# Nanobody mutations against UPF0102 protein Dform_00988

Target, UPF0102 protein Dform_00988: MNKQQTGRLAEVIAREYLEKEGFRIKTTNWRCRESEIDIIAEQNGETVFVEVRAKSSAEFGSPAESVTRCKQEKLIAAAERYVSESADPAMLWRIDFIGIEFTASGPRLDHIPNAVDAIE

Starting nanobody, numbered sequentially along the chain: DVQLVESGGGLVQPGGSLRLSCAASGFTDGIEYMGWFRQAPGKEREFIGAIHLRYGETWYAYSEKGRFTISRDNSKNTLYLQMNSLRPEDTAVYYCAAFEQIKGTREFTGYWGQGTLVTVSS

The predicted pose of the binder on its target:
Amino acid sequence: MNKQQTGRLAEVIAREYLEKEGFRIKTTNWRCRESEIDIIAEQNGETVFVEVRAKSSAEFGSPAESVTRCKQEKLIAAAERYVSESADPAMLWRIDFIGIEFTASGPRLDHIPNAVDAIE
Amino acid sequence: DVQLVESGGGLVQPGGSLRLSCAASGFTDGIEYMGWFRQAPGKEREFIGAIHLRYGETWYAYSEKGRFTISRDNSKNTLYLQMNSLRPEDTAVYYCAAFEQIKGTREFTGYWGQGTLVTVSS
């Protein structure tokens, strides 16, 4: 699965969805040596690292519903880096995926909580 | 009532450029996105790109990387699609669309123009 050209709109759609679901947005586009985290949010005292995926054309739809193991390891490393730099290194955290497709019926969104844990 | 009228289509040679316009009227506060789609003969309607009306952030289909640009005028009631480096496979009817979130859901009502034909041929 090749990286999609994810414009900031997909991230805005994801952020607005999270806010409507009661998440508090802490930061966006956080970078470290290991990778970039699209959205860092908080829900019920848990820090939620969100990877936003844009789904591409249906004409060549690939079965990339899961993120590669390599990308997952980079996300985990980035999350751990964020936690190690925070004032609360014992914070509870998880990684969620949000997939977004812009269809003829408007944006469709799939939110997969604990996406990394679900793979293990 | 929301109305969308596309214009600017026509015949262009490969490698050429064309700018499409979409005149919008009747917008409510609930319309959050506008975008461009196209439909070639015998194919399903294909997403080109979209823009958030409040924030101005854009999203482009990967297949159109770098060739197409979406913009709005200062009044924010006209949407543009600048198309460069056109190829014969870009021949299609191009549609402007607007999307209004249905309150209490994550679904949208779509409003569509009638389309403008772009033909790319040598």
């Amino acid at each position: 699965m090749n990286k999609q050209q994810t414009g900031r709109l997909a991230e805005v759609i994801a952020r607005e969805y999270l806010e409507k679901e009661g998440f508090r947005i802490k930061t966006t586009n956080w970078r470290c040596r290991e990778s970039e985290i699209d959205i860092i949010a908080e829900q019920n005292g848990e820090t939620v690292f969100v990877e936003v995926r844009a789904k591409s054309s249906a004409e060549f739809g690939s079965p990339a519903e899961s993120v590669t193991r390599c990308k997952q390891e980079k996300l985990i490393a980035a999350a751990e880096r964020y936690v190690s730099e925070s004032a609360d290194p014992a914070m509870l955290w998880r990684i969620d995926f949000i997939g977004i497709e812009f269809t003829a019926s408007g944006p469709r969104l799939d939110h997969i909580p604990n996406a990394v844990d679900a793979i293990e | 009532d929301v109305q969308l009228v596309e214009s600017g289509g026509g015949l262009v040679q490969p490698g050429g450029s064309l700018r499409l316009s979409c005149a919008a009227s009747g917008f409510t506060d609930g319309i959050e996105y506008m975008g461009w789609f196209r439909q070639a003969p015998g194919k399903e309607r294909e997403f080109i790109g979209a823009i958030h009306l409040r924030y101005g952030e854009t999203w482009y289909a990967y297949s159109e990387k770098g060739r197409f640009t979406i913009s709005r005028d200062n009044s924010k009631n006209t949407l543009y699609l600048q198309m460069n480096s056109l190829r014969p496979e870009d021949t299609a009817v191009y549609y402007c669309a607007a999307f209004e979130q249905i309150k209490g859901t994550r679904e949208f009502t779509g409003y569509w123009g009638q389309g403008t034909l772009v033909t790319v041929s040598s």

All structures and outcomes here were computed predictions, with nothing measured in a lab.

## Step 1: E57L

The binder's E57, in CDR2, lay against R8, L9 and V12 on a target helix. With leucine there, predicted binding was much stronger, and the variant became the running best.

L57 kept target R8 and L9, and the pose shifted. Binder E32 gained a salt bridge with target K20, and binder R45 a hydrogen bond to the target's A104 backbone, while some packing around target F102 and T103 was lost. Leucine probably suited L9 and the aliphatic stem of R8 better than a carboxylate, which is costly to shield from water.

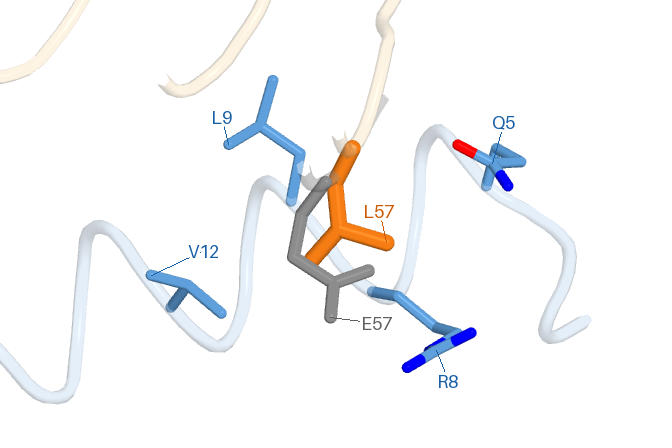
E57L beside target Q5, R8, L9 and V12, with the old side chain gray, the new one orange and target residues blue. In every panel, a dashed line is a polar contact in that particular model; only those that persist from model to model count as bonds in the text.

## Step 2: R106F

In CDR3, R106 touched target Y17, L109 and H111 and hydrogen-bonded to the H111 backbone. The phenylalanine variant was predicted to bind far worse. It could not be placed reliably on the target, so its contacts were unknown. A rigid ring may not have fitted where the flexible arginine did, and it offered no hydrogen bond donor.

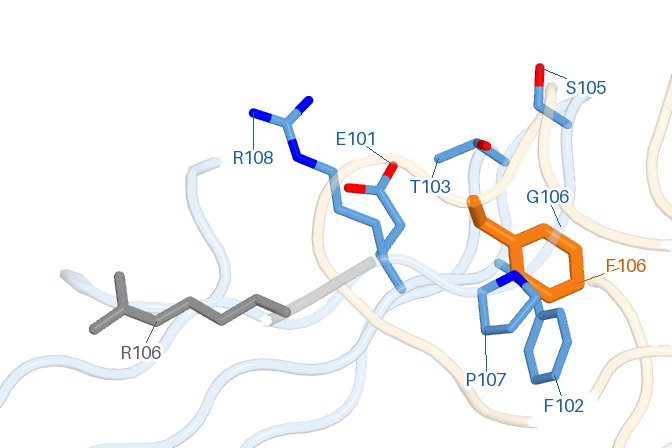
R106F laid onto the earlier design's pose, with target E101, F102, T103, P107 and R108.

## Step 3: Y55E

Binder Y55 rested on target V12 and hydrogen-bonded to R15. Glutamate lowered the predicted affinity. E55 still touched V12 and formed a salt bridge with R15, but it also sat near target E16. Repulsion and the loss of the ring plausibly outweighed the new ion pair, though contacts elsewhere changed too.

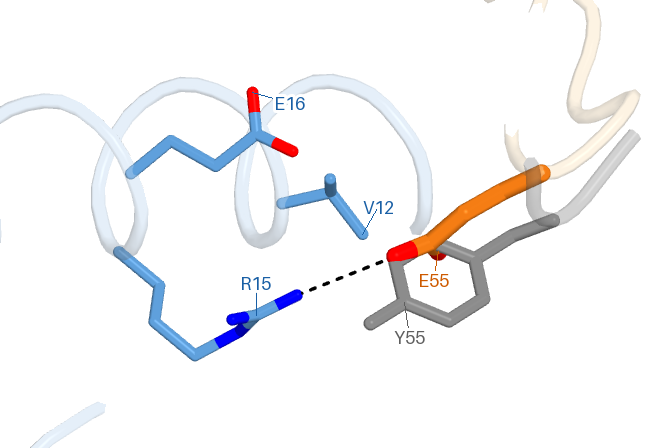
Y55E with target V12, R15 and E16.

## Step 4: H52I

H52, in CDR2, contacted target L9 and made a hydrogen bond to E16. The isoleucine variant underperformed badly in silico and gave no trustworthy docking geometry. The site likely needed histidine's flat shape, its polar nitrogens or both.

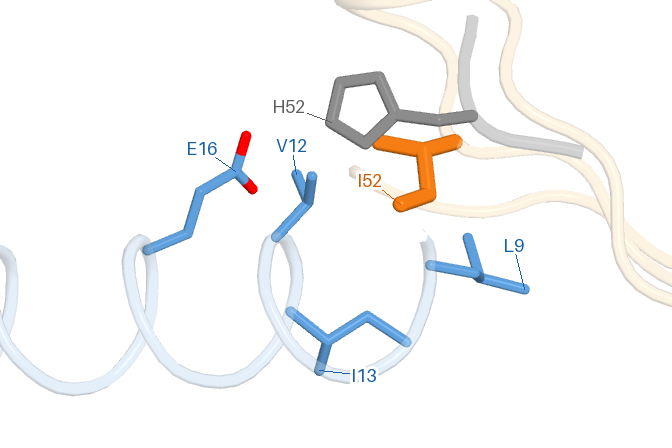
H52I with target L9, V12, I13 and E16.

## Step 5: R106Y

This mutation put tyrosine in place of the binder arginine that reached target Y17, L109 and H111. The result was expected to be a much weaker binder, and no reliable complex emerged. Adding a hydroxyl did not rescue the ring from step 2, which suggested that aromatic bulk was the problem.

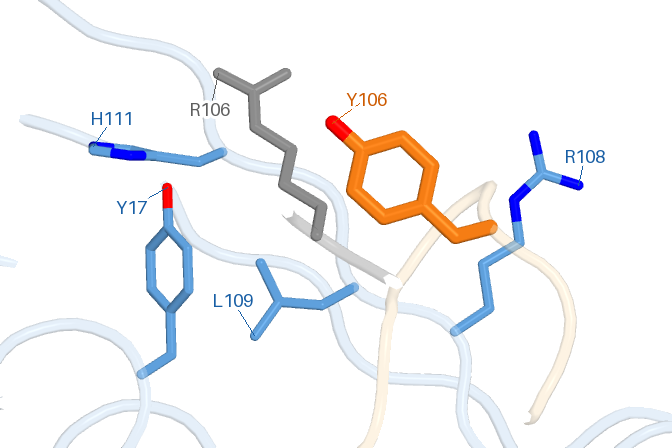
R106Y laid onto the earlier design's pose, with target Y17, R108, L109 and H111.

## Step 6: L57D

Binder L57, nestled against target R8 and L9, became aspartate. Predicted affinity fell sharply. D57 touched both residues and even formed a salt bridge with R8, while binder T58 lost its hydrogen bonds to target Q5. As with the original glutamate, an acid seemed poorly suited to this patch despite the nearby arginine.

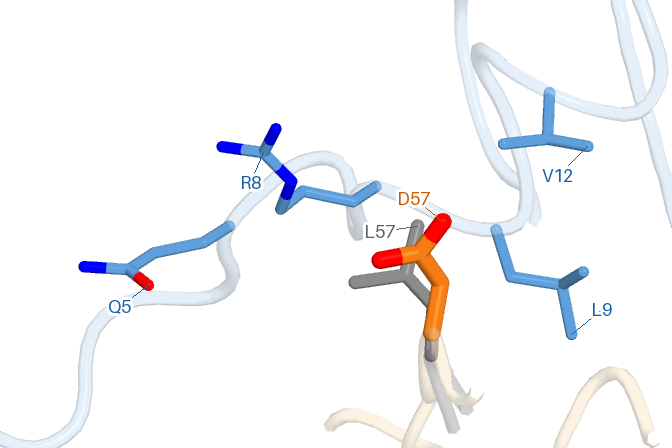
L57D with target Q5, R8, L9 and V12.

## Step 7: L57V

Valine replaced the same leucine on target R8 and L9, and predicted binding was much weaker. V57 reached only L9, and the bonds between binder T58 and target Q5 disappeared again. Hydrophobicity alone was apparently not enough, since the shorter, beta-branched side chain fell short of R8.

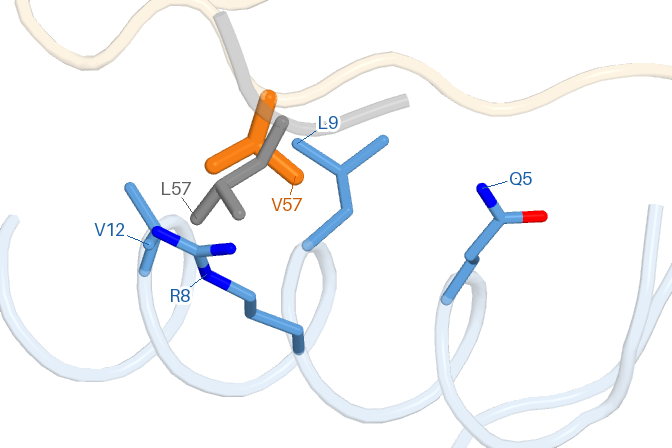
L57V with target Q5, R8, L9 and V12.

## Step 8: W59V

Binder W59 spanned the target's helix residues T6, L9 and A10 and strand residues A54, I100, E101 and F102. With valine, the design was predicted to bind worse. V59 retained only T6, L9 and F102, so the broad indole was probably valuable for covering helix and sheet together.

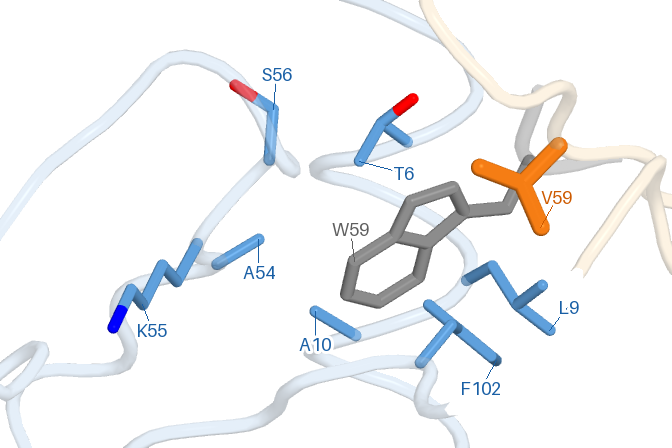
W59V with target T6, L9, A10, A54 and F102.

## Step 9: T58W

Binder T58 hydrogen-bonded to target Q5 through both backbone and side chain. Tryptophan left predicted affinity about the same, and the running best kept threonine. W58 lay against target M1, N2 and Q5, and binder L57 picked up target V12. The added packing may have offset the lost hydrogen bonds.

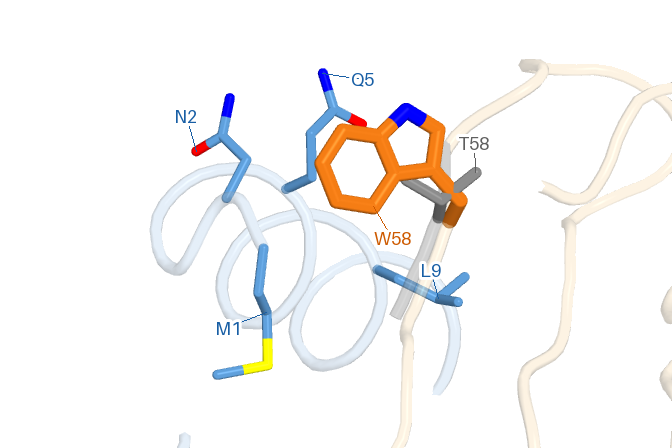
T58W with target M1, N2, Q5 and L9.

## Step 10: F108L

F108, in CDR3, sat against P107 in a target loop. Leucine made predicted binding far weaker. L108 still touched P107, and the only loss elsewhere was between binder Y33 and target L9, so the contacts did not explain such a large drop. Aromatic rings often stack well on proline, which might have mattered.

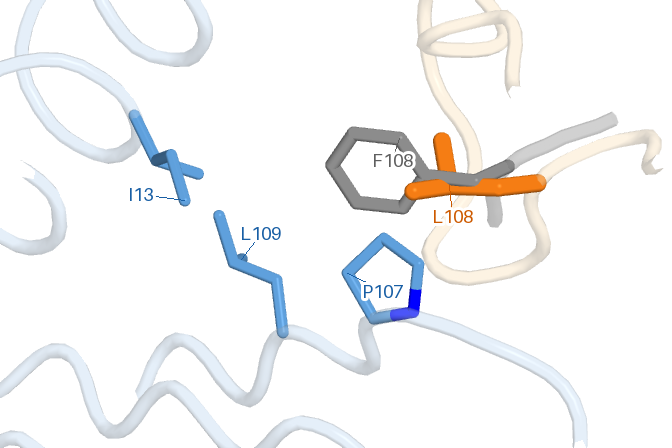
F108L with target I13, P107 and L109.

## Step 11: R106T

Threonine took the place of binder R106, which lay along target Y17, L109 and H111. This variant outperformed the running best in silico and replaced it, carrying E57L+R106T forward.

T106 kept Y17 and L109, gave up H111 and hydrogen-bonded to the L109 backbone instead. A compact polar residue could apparently satisfy the target backbone without the bulk of a ring, and perhaps with less flexibility to lose than arginine.

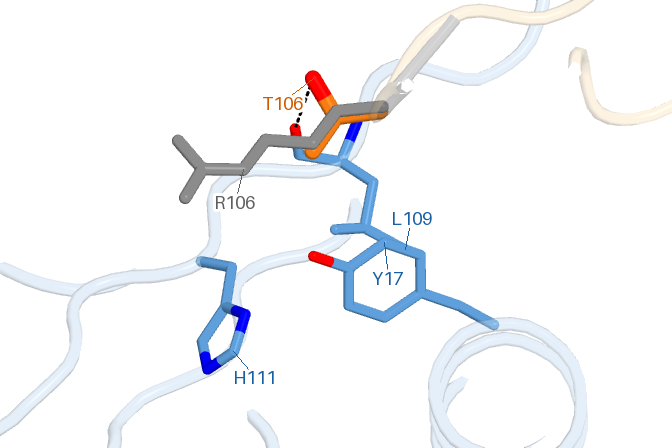
R106T with target Y17, L109 and H111.

## Step 12: E32K

E32, in CDR1, sat near the like-charged target E16. Reversing its charge gave lower predicted affinity. K32 found no stable partner, several packing contacts rearranged, and binder R45 lost its bond to target A104. The glutamate had paired with target K20 in step 1, so lysine may have swapped one repulsion for another.

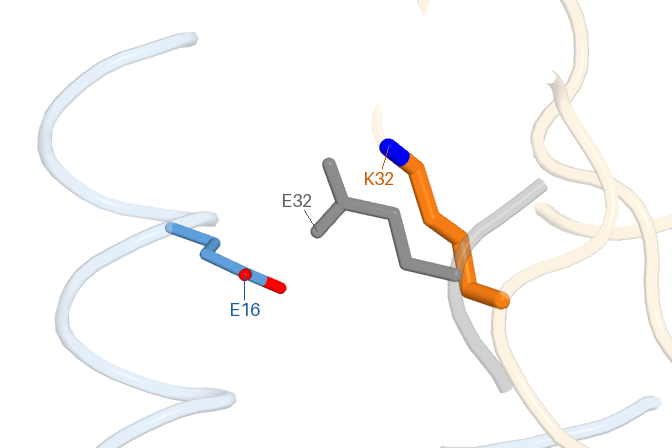
E32K with target E16.

## Step 13: L57F

The binder leucine on target R8 and L9 was changed to phenylalanine. The design was predicted to bind much worse. F57 touched only target V12, binder Y33 and H52 both came off target L9, and binder Y55 lost its bond to target R15. The ring was probably too large for leucine's place and disturbed its neighbors.

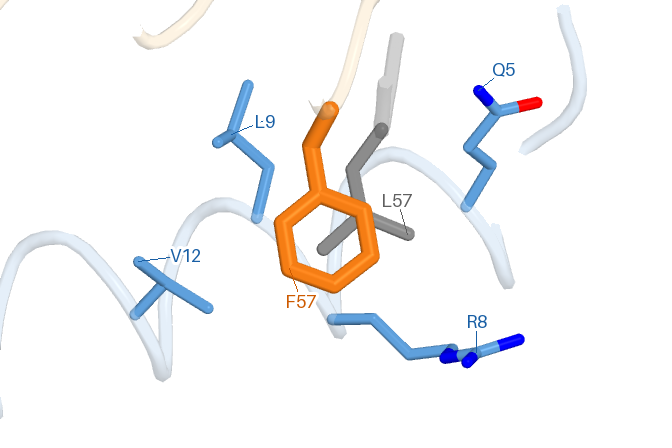
L57F with target Q5, R8, L9 and V12.

## Step 14: F99D

F99, in CDR3, covered target G106 and P107. With aspartate, predicted affinity was far lower, and the binder's placement became uncertain. The likely cause was putting a small charged group against a stretch of loop with no countercharge.

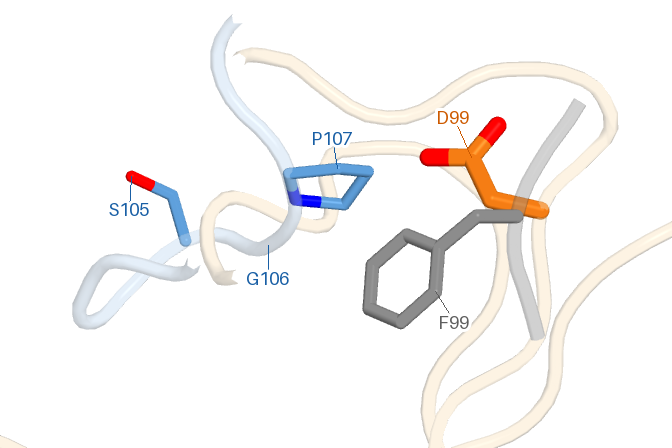
F99D laid onto the earlier design's pose, with target S105, G106 and P107.

## Step 15: T58D

Aspartate replaced binder T58, the hydrogen-bonding partner of target Q5. It underperformed the running best in silico. D58 kept a side-chain bond to Q5 but lost the backbone one. Unlike tryptophan, it added no packing in return, which may explain the difference.

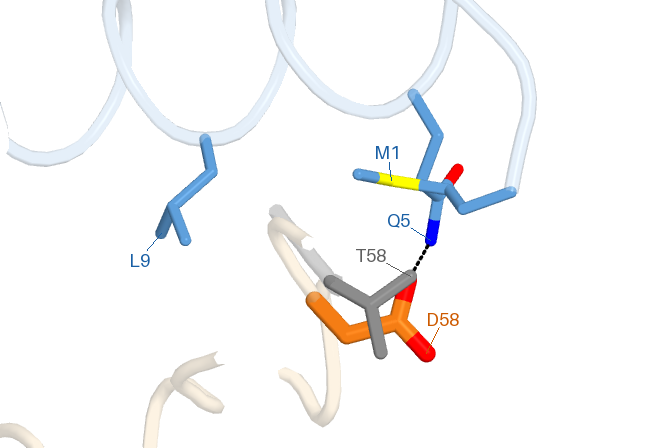
T58D with target M1, Q5 and L9.

## Step 16: Y33V

Y33, in CDR1, touched target L9 and I13 and hydrogen-bonded to E16. Valine was predicted to bind better and joined the running best.

V33 contacted target I13 and F102. Nearby, the backbone of binder G30 gained a hydrogen bond to target K20, and binder E32 settled against target E16. The smaller side chain may have let CDR1 sit closer to the helix, more than repaying the lost tyrosine bond.

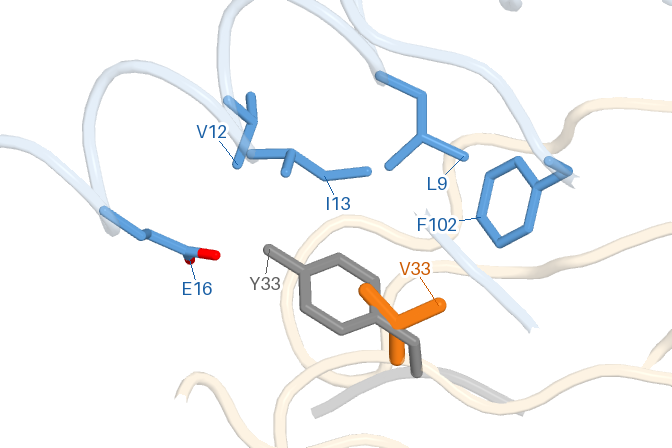
Y33V with target L9, V12, I13, E16 and F102.

## Step 17: Y55F

Binder Y55 lay on target V12 with a hydrogen bond to R15. Removing its hydroxyl left predicted binding essentially unchanged, and tyrosine stayed. F55 kept the V12 contact without the bond. Together with step 3, this suggested that the ring mattered more than a polar link to R15.

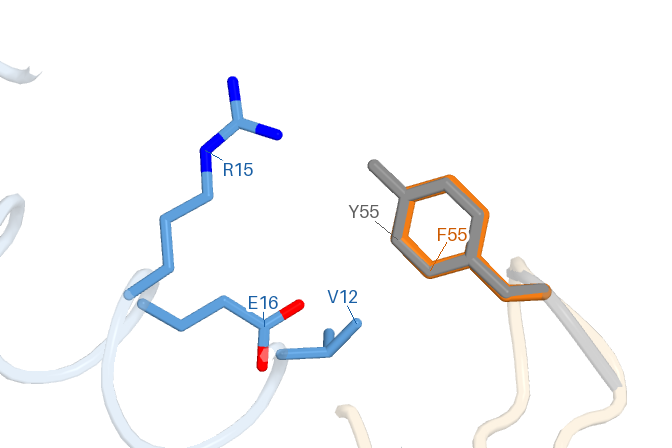
Y55F with target V12, R15 and E16.

## The best design

The top variant was Y33V+E57L+R106T, which had a confidently modelled interface and was predicted to bind far better than the start.

Final sequence: DVQLVESGGGLVQPGGSLRLSCAASGFTDGIEVMGWFRQAPGKEREFIGAIHLRYGLTWYAYSEKGRFTISRDNSKNTLYLQMNSLRPEDTAVYYCAAFEQIKGTTEFTGYWGQGTLVTVSS

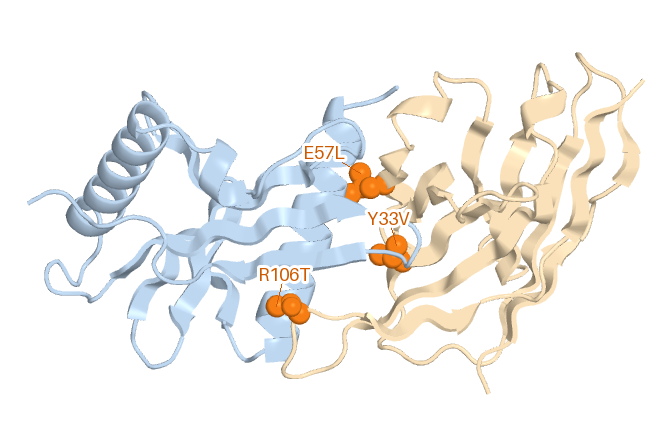
The whole final complex, with the target pale blue, the binder pale orange and the side chains of Y33V+E57L+R106T as orange spheres.

## What this target wants from a binder

Along the target helix, the predictions favored closely sized nonpolar side chains: leucine at binder position 57 against R8 and L9, valine at 33 against I13 and the adjacent F102, a ring at 55 over V12, and tryptophan at 59 bridging helix and sheet. They also favored keeping binder H52, with its bond to target E16. Position 58 accepted threonine or tryptophan.

In CDR3, they favored phenylalanines at 99 and 108 around target P107, and a small polar residue at 106 that could bond to the target backbone.

The changes to avoid, by these predictions, were rings at binder position 106, valine or phenylalanine at 57, lysine at 32, and acids at 55, 57, 58 or 99. New salt bridges to target R8 or R15 did not make up for replacing a well-fitted leucine or aromatic ring.